Researcher: The target is a glutaredoxin from Alteromonadales: MNKTPTQEDSLTLYHFVGCPFCTIAISPIKKLNLNVEMRDTMQNPQYRAELVKAMGRGTVPVLKIVAKDGTEKWLPESRDIAKYLEQKYG

The starting binder is a nanobody, numbered sequentially along its chain: QVQLVESGGGLVQPGGSLRLSCAASGSVAKRYRDGWYRQAPGEQRESVASMTENGGTNYADSVKGRFTISRDNAKNTVALQMNSLKPEDTAVYYCHAIYAEDYSSGYYWGQGTQVTVSS

What is the site like?

Modeller: It spans target loops and helices, mixing nonpolar residues such as F16, F21 and M42 with charged ones: R48, R57, E77 and R79. The starting nanobody cannot be placed on it reliably. All structures and binding effects here are predictions from scoring modelled interfaces, not measurements.

Researcher: The first round swaps the binder's CDR3 tyrosine for lysine, Y103K. What happens?

Modeller: Without a reliable pose, Y103 has no known partners. The swap is predicted to be deleterious. The binder's position stays uncertain, so contacts offer no explanation.

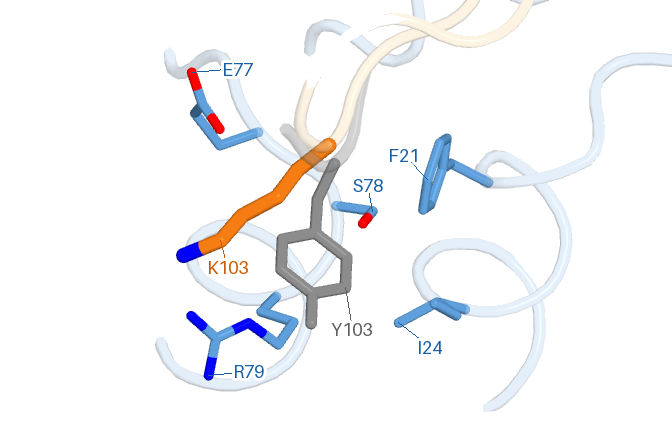
Y103K near target F21, E77, S78 and R79, with the old side chain gray, the new one orange and target residues blue. Here and below, any dashes link polar atoms that lie close in one sampled model; the discussion ignores those that don't recur across predictions.

Researcher: What about Y32K in CDR1 together with Y107A in CDR3?

Modeller: Neither tyrosine has assignable contacts. The pair is inferior by the score and still undocked, and the two effects cannot be separated.

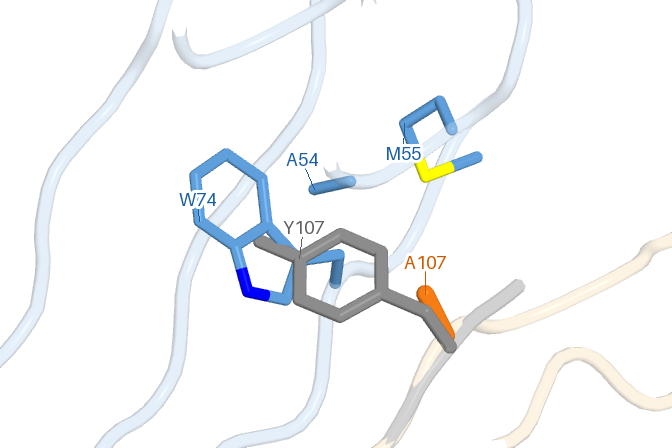
Y107A with target A54, M55 and W74, the old binder laid onto the new pose.

Researcher: And Y107G alone, removing that side chain entirely?

Modeller: Again the tyrosine's partners are unknown. Glycine is predicted to be deleterious, and no dependable pose emerges to show why.

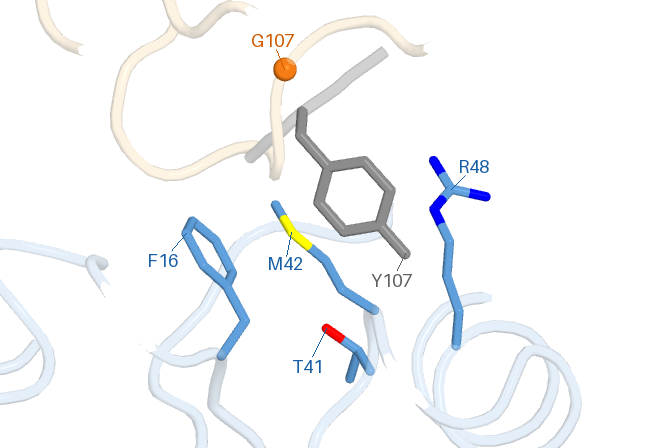
Y107G with target F16, T41, M42 and R48.

Researcher: D102L trades a CDR3 charge for a hydrophobic side chain. How does it fare?

Modeller: D102 has no defined contacts yet. By the score, leucine is inferior, with the binder's placement still unresolved.

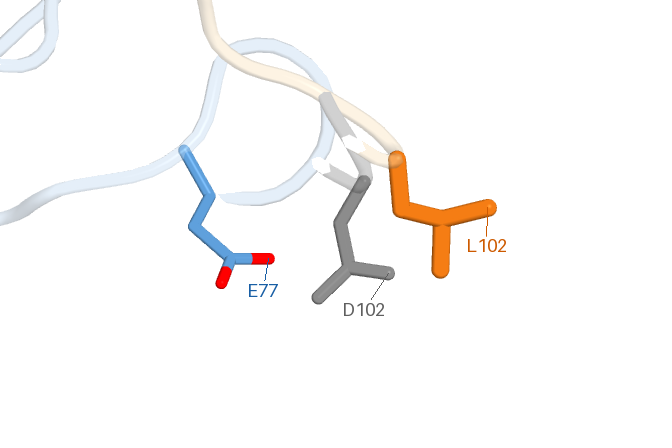
D102L beside target E77.

Researcher: R33K keeps a positive charge in CDR1. Any effect?

Modeller: R33 is likewise unplaced. This conservative swap is predicted to be neutral and settles no pose, so the starting sequence remains the running best.

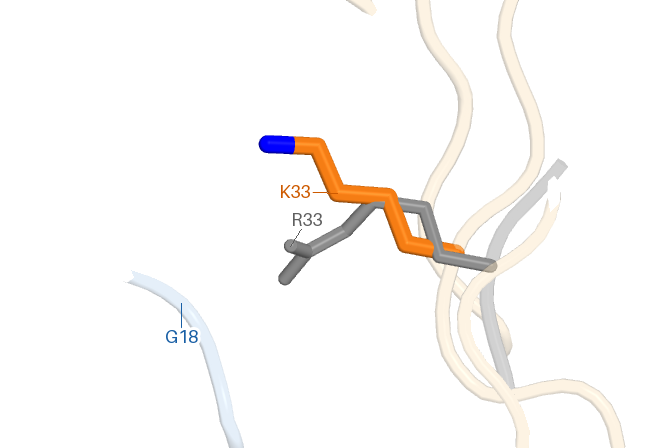
R33K beside target G18.

Researcher: What does an acid do in CDR3, with Y103D?

Modeller: It replaces a tyrosine with no established partners. The swap is predicted to be beneficial and becomes the running best. A pose now appears: D103 forms a salt bridge with target R79, lies against R79 and E77, and makes hydrogen bonds involving the backbone with E77 and S78. Pairing with the arginine probably outweighs the nearby like charge of E77, and lysine could offer no such pairing.

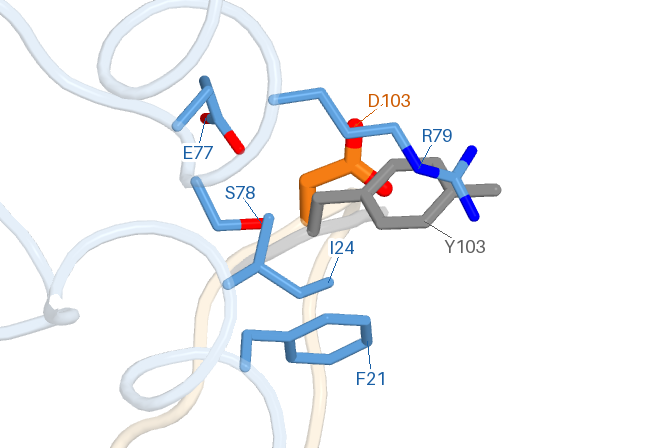
Y103D with target F21, I24, E77, S78 and R79.

Researcher: On that background, how does Y107D do?

Modeller: Y107 now rests against target F16, M42 and R48 and hydrogen-bonds to the T41 backbone. Aspartate is inferior by the score. The pose becomes unreliable, suggesting that this design depends on the ring's contacts.

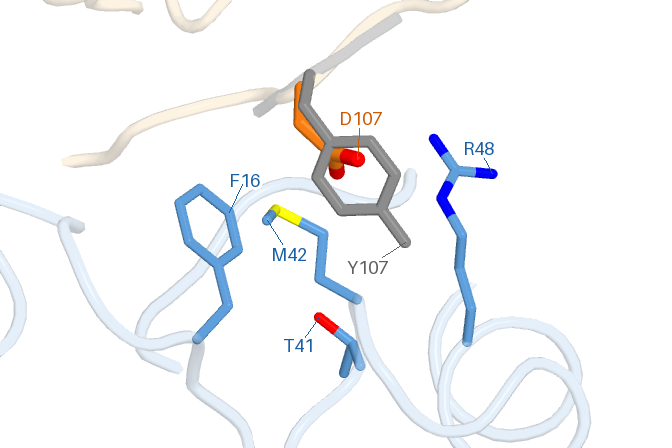
Y107D with target F16, T41, M42 and R48.

Researcher: What about G106V, next door in CDR3?

Modeller: G106 only grazes target F16 and T59. Valine is predicted to be deleterious, and the binder loses its defined placement. A branched side chain may crowd the site or restrict a bend that glycine allows.

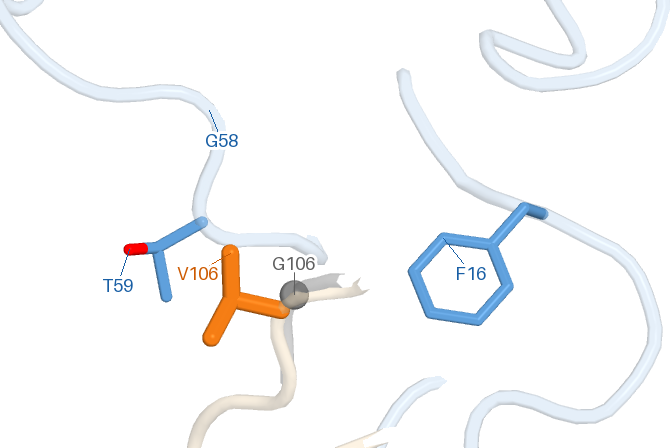
G106V with target F16, G58 and T59.

Researcher: D103F puts a ring at 103. What follows?

Modeller: D103 holds the salt bridge to target R79 and the hydrogen bonds with E77 and S78. Phenylalanine comes out inferior by the score, without a trustworthy pose. Like the original tyrosine, it lacks the charge that R79 appears to favor.

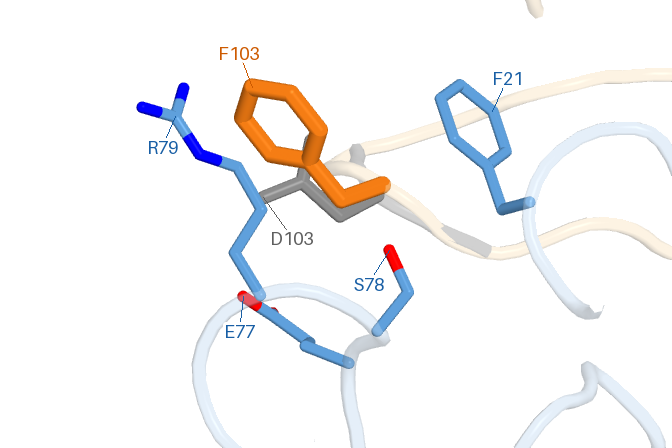
D103F with target F21, E77, S78 and R79.

Researcher: And Y107S, which keeps a hydroxyl?

Modeller: The tyrosine covers target F16, M42 and R48 and bonds to T41. The swap is predicted to be deleterious, and the pose is lost. Serine is probably too short to reproduce either the packing or the hydrogen bond.

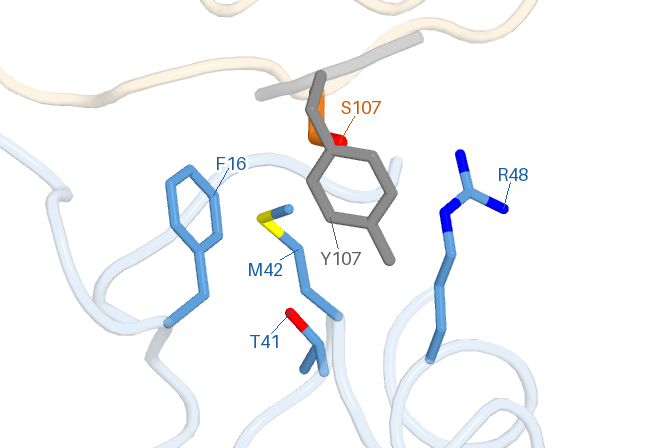
Y107S with target F16, T41, M42 and R48.

Researcher: The next round combines Y32E in CDR1 with Y99W in CDR3. What is the result?

Modeller: Y32 sits against target P20, and Y99 against T59. Together the swaps are inferior by the score, leaving no reliable docking. Either could be responsible, and the Y103D design stays the running best.

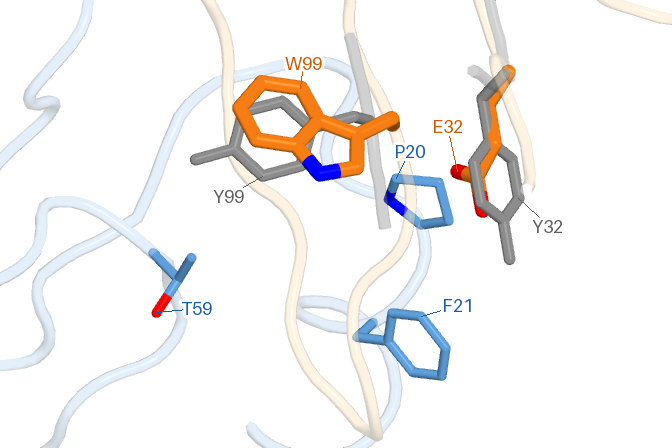
Y32E and Y99W with target P20, F21 and T59.

Researcher: How about R33P in CDR1 with H96Y at the base of CDR3?

Modeller: R33 just brushes target G18, and H96 scarcely reaches M42. The pair is predicted to be strongly beneficial, and both enter the running best. P33 makes no lasting target contact, while Y96 and the binder's framework Y37 both settle against M42. Binder D102 gains a salt bridge with target R57, and D103 meets F21. Meanwhile binder Y32 leaves target P20, and S105 leaves C19 and P20. Aromatic rings suit methionine's flexible, nonpolar side chain, and proline may stiffen CDR1, but this round cannot divide the credit.

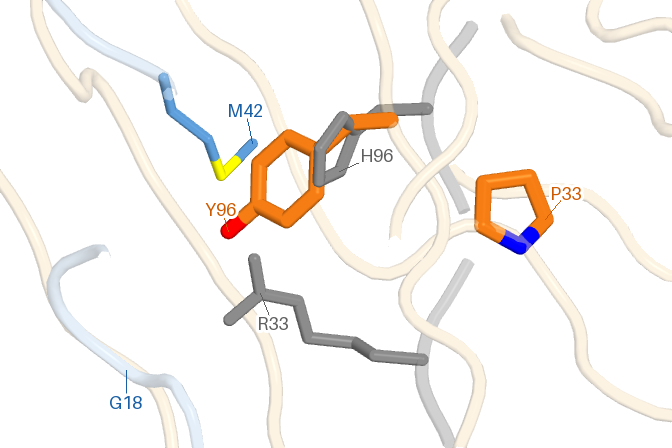
H96Y and R33P with target G18 and M42.

Researcher: What does S105A do in CDR3?

Modeller: S105 touches target F16 and forms a backbone-to-backbone hydrogen bond with V60. The prediction is neutral, so serine stays. Alanine keeps both contacts and reaches target F21, which binder D103 lets go. The hydroxyl seems dispensable, as expected when the bond comes from the main chain.

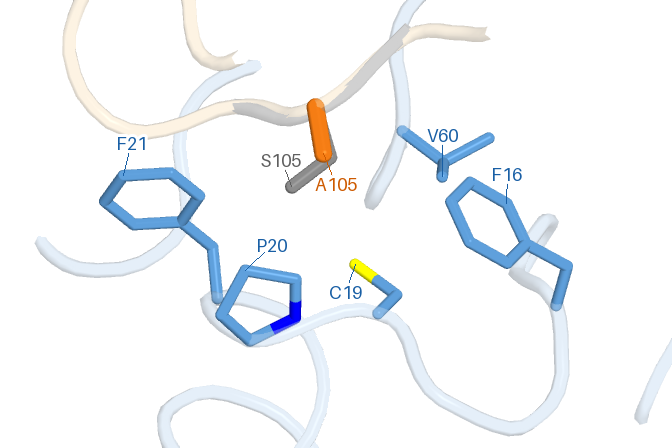
S105A with target F16, C19, P20, F21 and V60.

Researcher: And Y96V, a smaller nonpolar residue?

Modeller: Y96 lies against target M42. Valine is inferior by the score and makes only glancing contact with the methionine. That suggests the tyrosine's reach matters, though it does not tell us what P33 contributes.

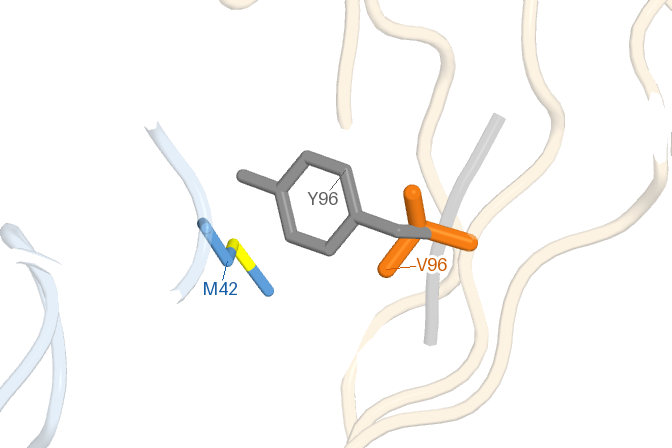
Y96V beside target M42.

Researcher: S104D adds another acid to CDR3. How does it come out?

Modeller: S104 contacts target T59 and hydrogen-bonds to E77. The swap is predicted to be strongly deleterious. D104 keeps T59 and gains a salt bridge with target R57, but puts a negative charge beside E77, and binder E101 and D102 both lose their bridges to R57. It probably competes with its neighbors for the arginine while turning a hydrogen bond into repulsion.

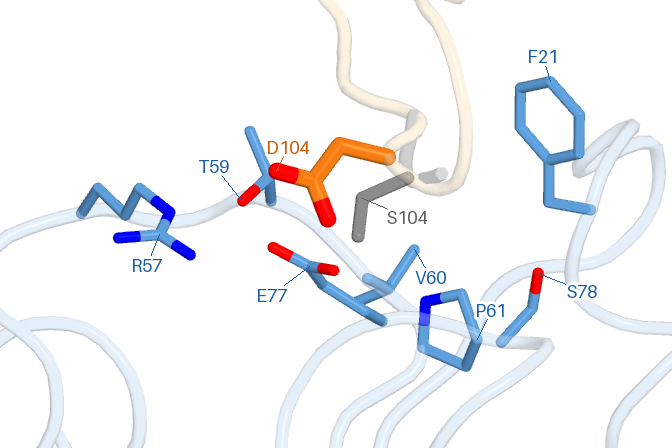
S104D with target F21, R57, T59, V60, P61, E77 and S78.

Researcher: What about an uncharged replacement, S104L?

Modeller: The same serine contacts, with target T59 and E77, are at stake. Leucine is far inferior by the score. It presses against T59, V60 and E77, but the serine's hydrogen bond is gone. Binder D102 also loses its bridge to R57, and D103 loses its F21 contact and backbone bond with E77. Both replacements point to a need for a small hydrogen-bond donor here.

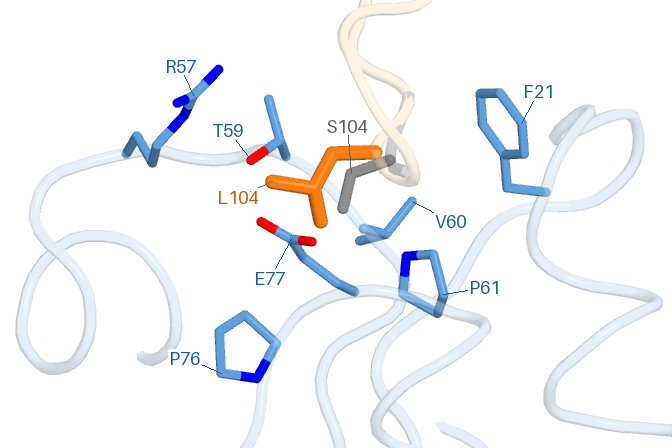
S104L with target F21, R57, T59, V60, P61 and E77.

Researcher: Y107D comes up again, now with P33 and Y96 present. What is predicted?

Modeller: Y107 still lies against target F16, M42 and R48, and hydrogen-bonds to T41. This time the swap is predicted to be beneficial, and it joins the running best. D107 makes a salt bridge and a backbone hydrogen bond with R48. Binder I98 gains contact with M42, and the binder's framework R45 meets target P45, although D102 loses its bridge to R57 and S104 leaves T59. The same swap was unfavorable earlier, so background matters. Plausibly, with Y37 and Y96 now holding M42, position 107 can give up its ring and pair with the arginine.

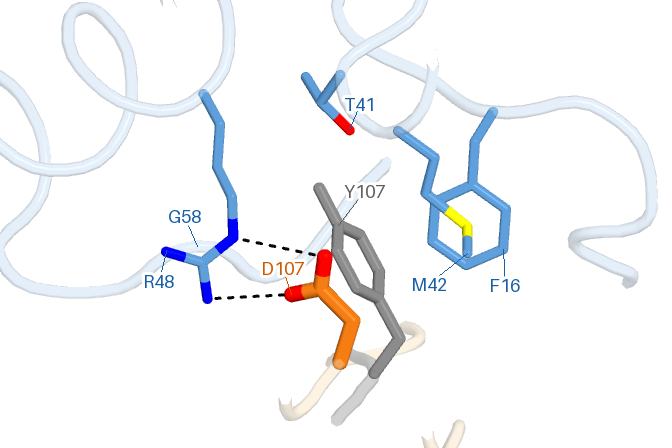
Y107D with target F16, T41, M42, R48 and G58.

Researcher: With that in place, what does D103L do?

Modeller: D103 still bridges to target R79 and bonds with E77 and S78. By the score, leucine is far inferior, and the binder can no longer be placed with confidence. Its shape resembles aspartate's, so the missing charge is the likely cause.

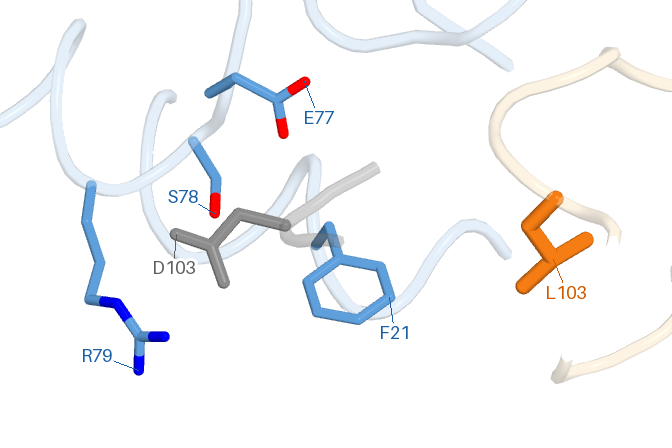
D103L with target F21, E77, S78 and R79, the variant laid onto the earlier design's pose.

Researcher: And Y99W by itself?

Modeller: Y99 now only skims target T59. Tryptophan is predicted to be strongly deleterious, even though it makes fuller contact with T59. The contacts do not explain the drop; the larger ring might disturb the shape of CDR3.

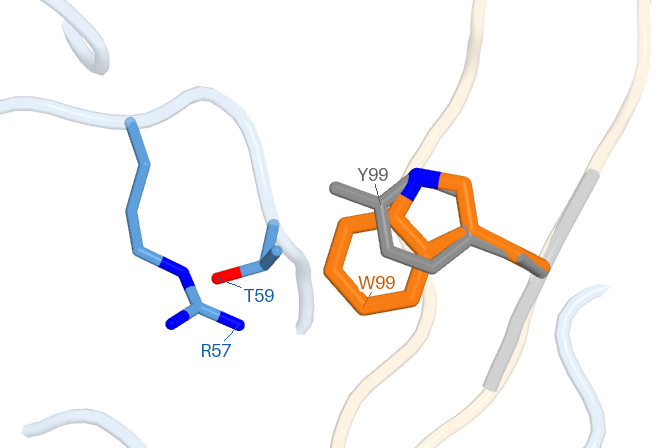
Y99W with target R57 and T59.

Researcher: Which design is best overall?

Modeller: The one carrying R33P, H96Y, Y103D and Y107D. It is far superior to the start by the score, though its predicted interface is only moderately confident.

Its sequence is: QVQLVESGGGLVQPGGSLRLSCAASGSVAKRYPDGWYRQAPGEQRESVASMTENGGTNYADSVKGRFTISRDNAKNTVALQMNSLKPEDTAVYYCYAIYAEDDSSGDYWGQGTQVTVSS

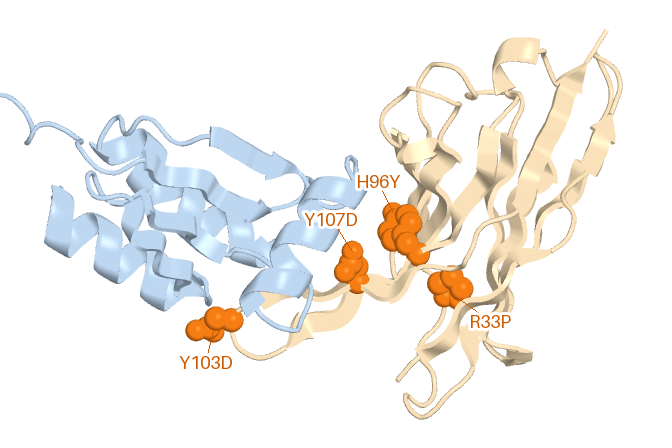
The whole final complex, target pale blue and binder pale orange, with side chains that differ from the start as orange spheres.

Researcher: So what does this target want from a binder?

Modeller: The predictions favor a CDR3 that presents acids to the target's arginines. D103 facing R79 has the clearest support, since tyrosine, lysine, phenylalanine and leucine there all leave the pose uncertain. Binder E101 pairs with R57, and D107 with R48, although an acid at 107 is favored only with P33 and Y96 present.

They also favor aromatic and nonpolar cover for target M42, supplied by binder Y96, I98 and framework Y37 and W109. Binder I98 and S105 meet target F16, and A100 meets F21. Position 104 suits a serine that hydrogen-bonds to target E77, while 105 accepts serine or alanine, its backbone bonding to V60. P33 comes with the best design, but its own contribution is unresolved.

The predictions argue against removing the charge at 103, putting an acid or a bulky group at 104, shrinking Y96, and enlarging G106 or Y99. An added contact is not enough, as both swaps at 104 show when they gain contacts at their neighbors' expense.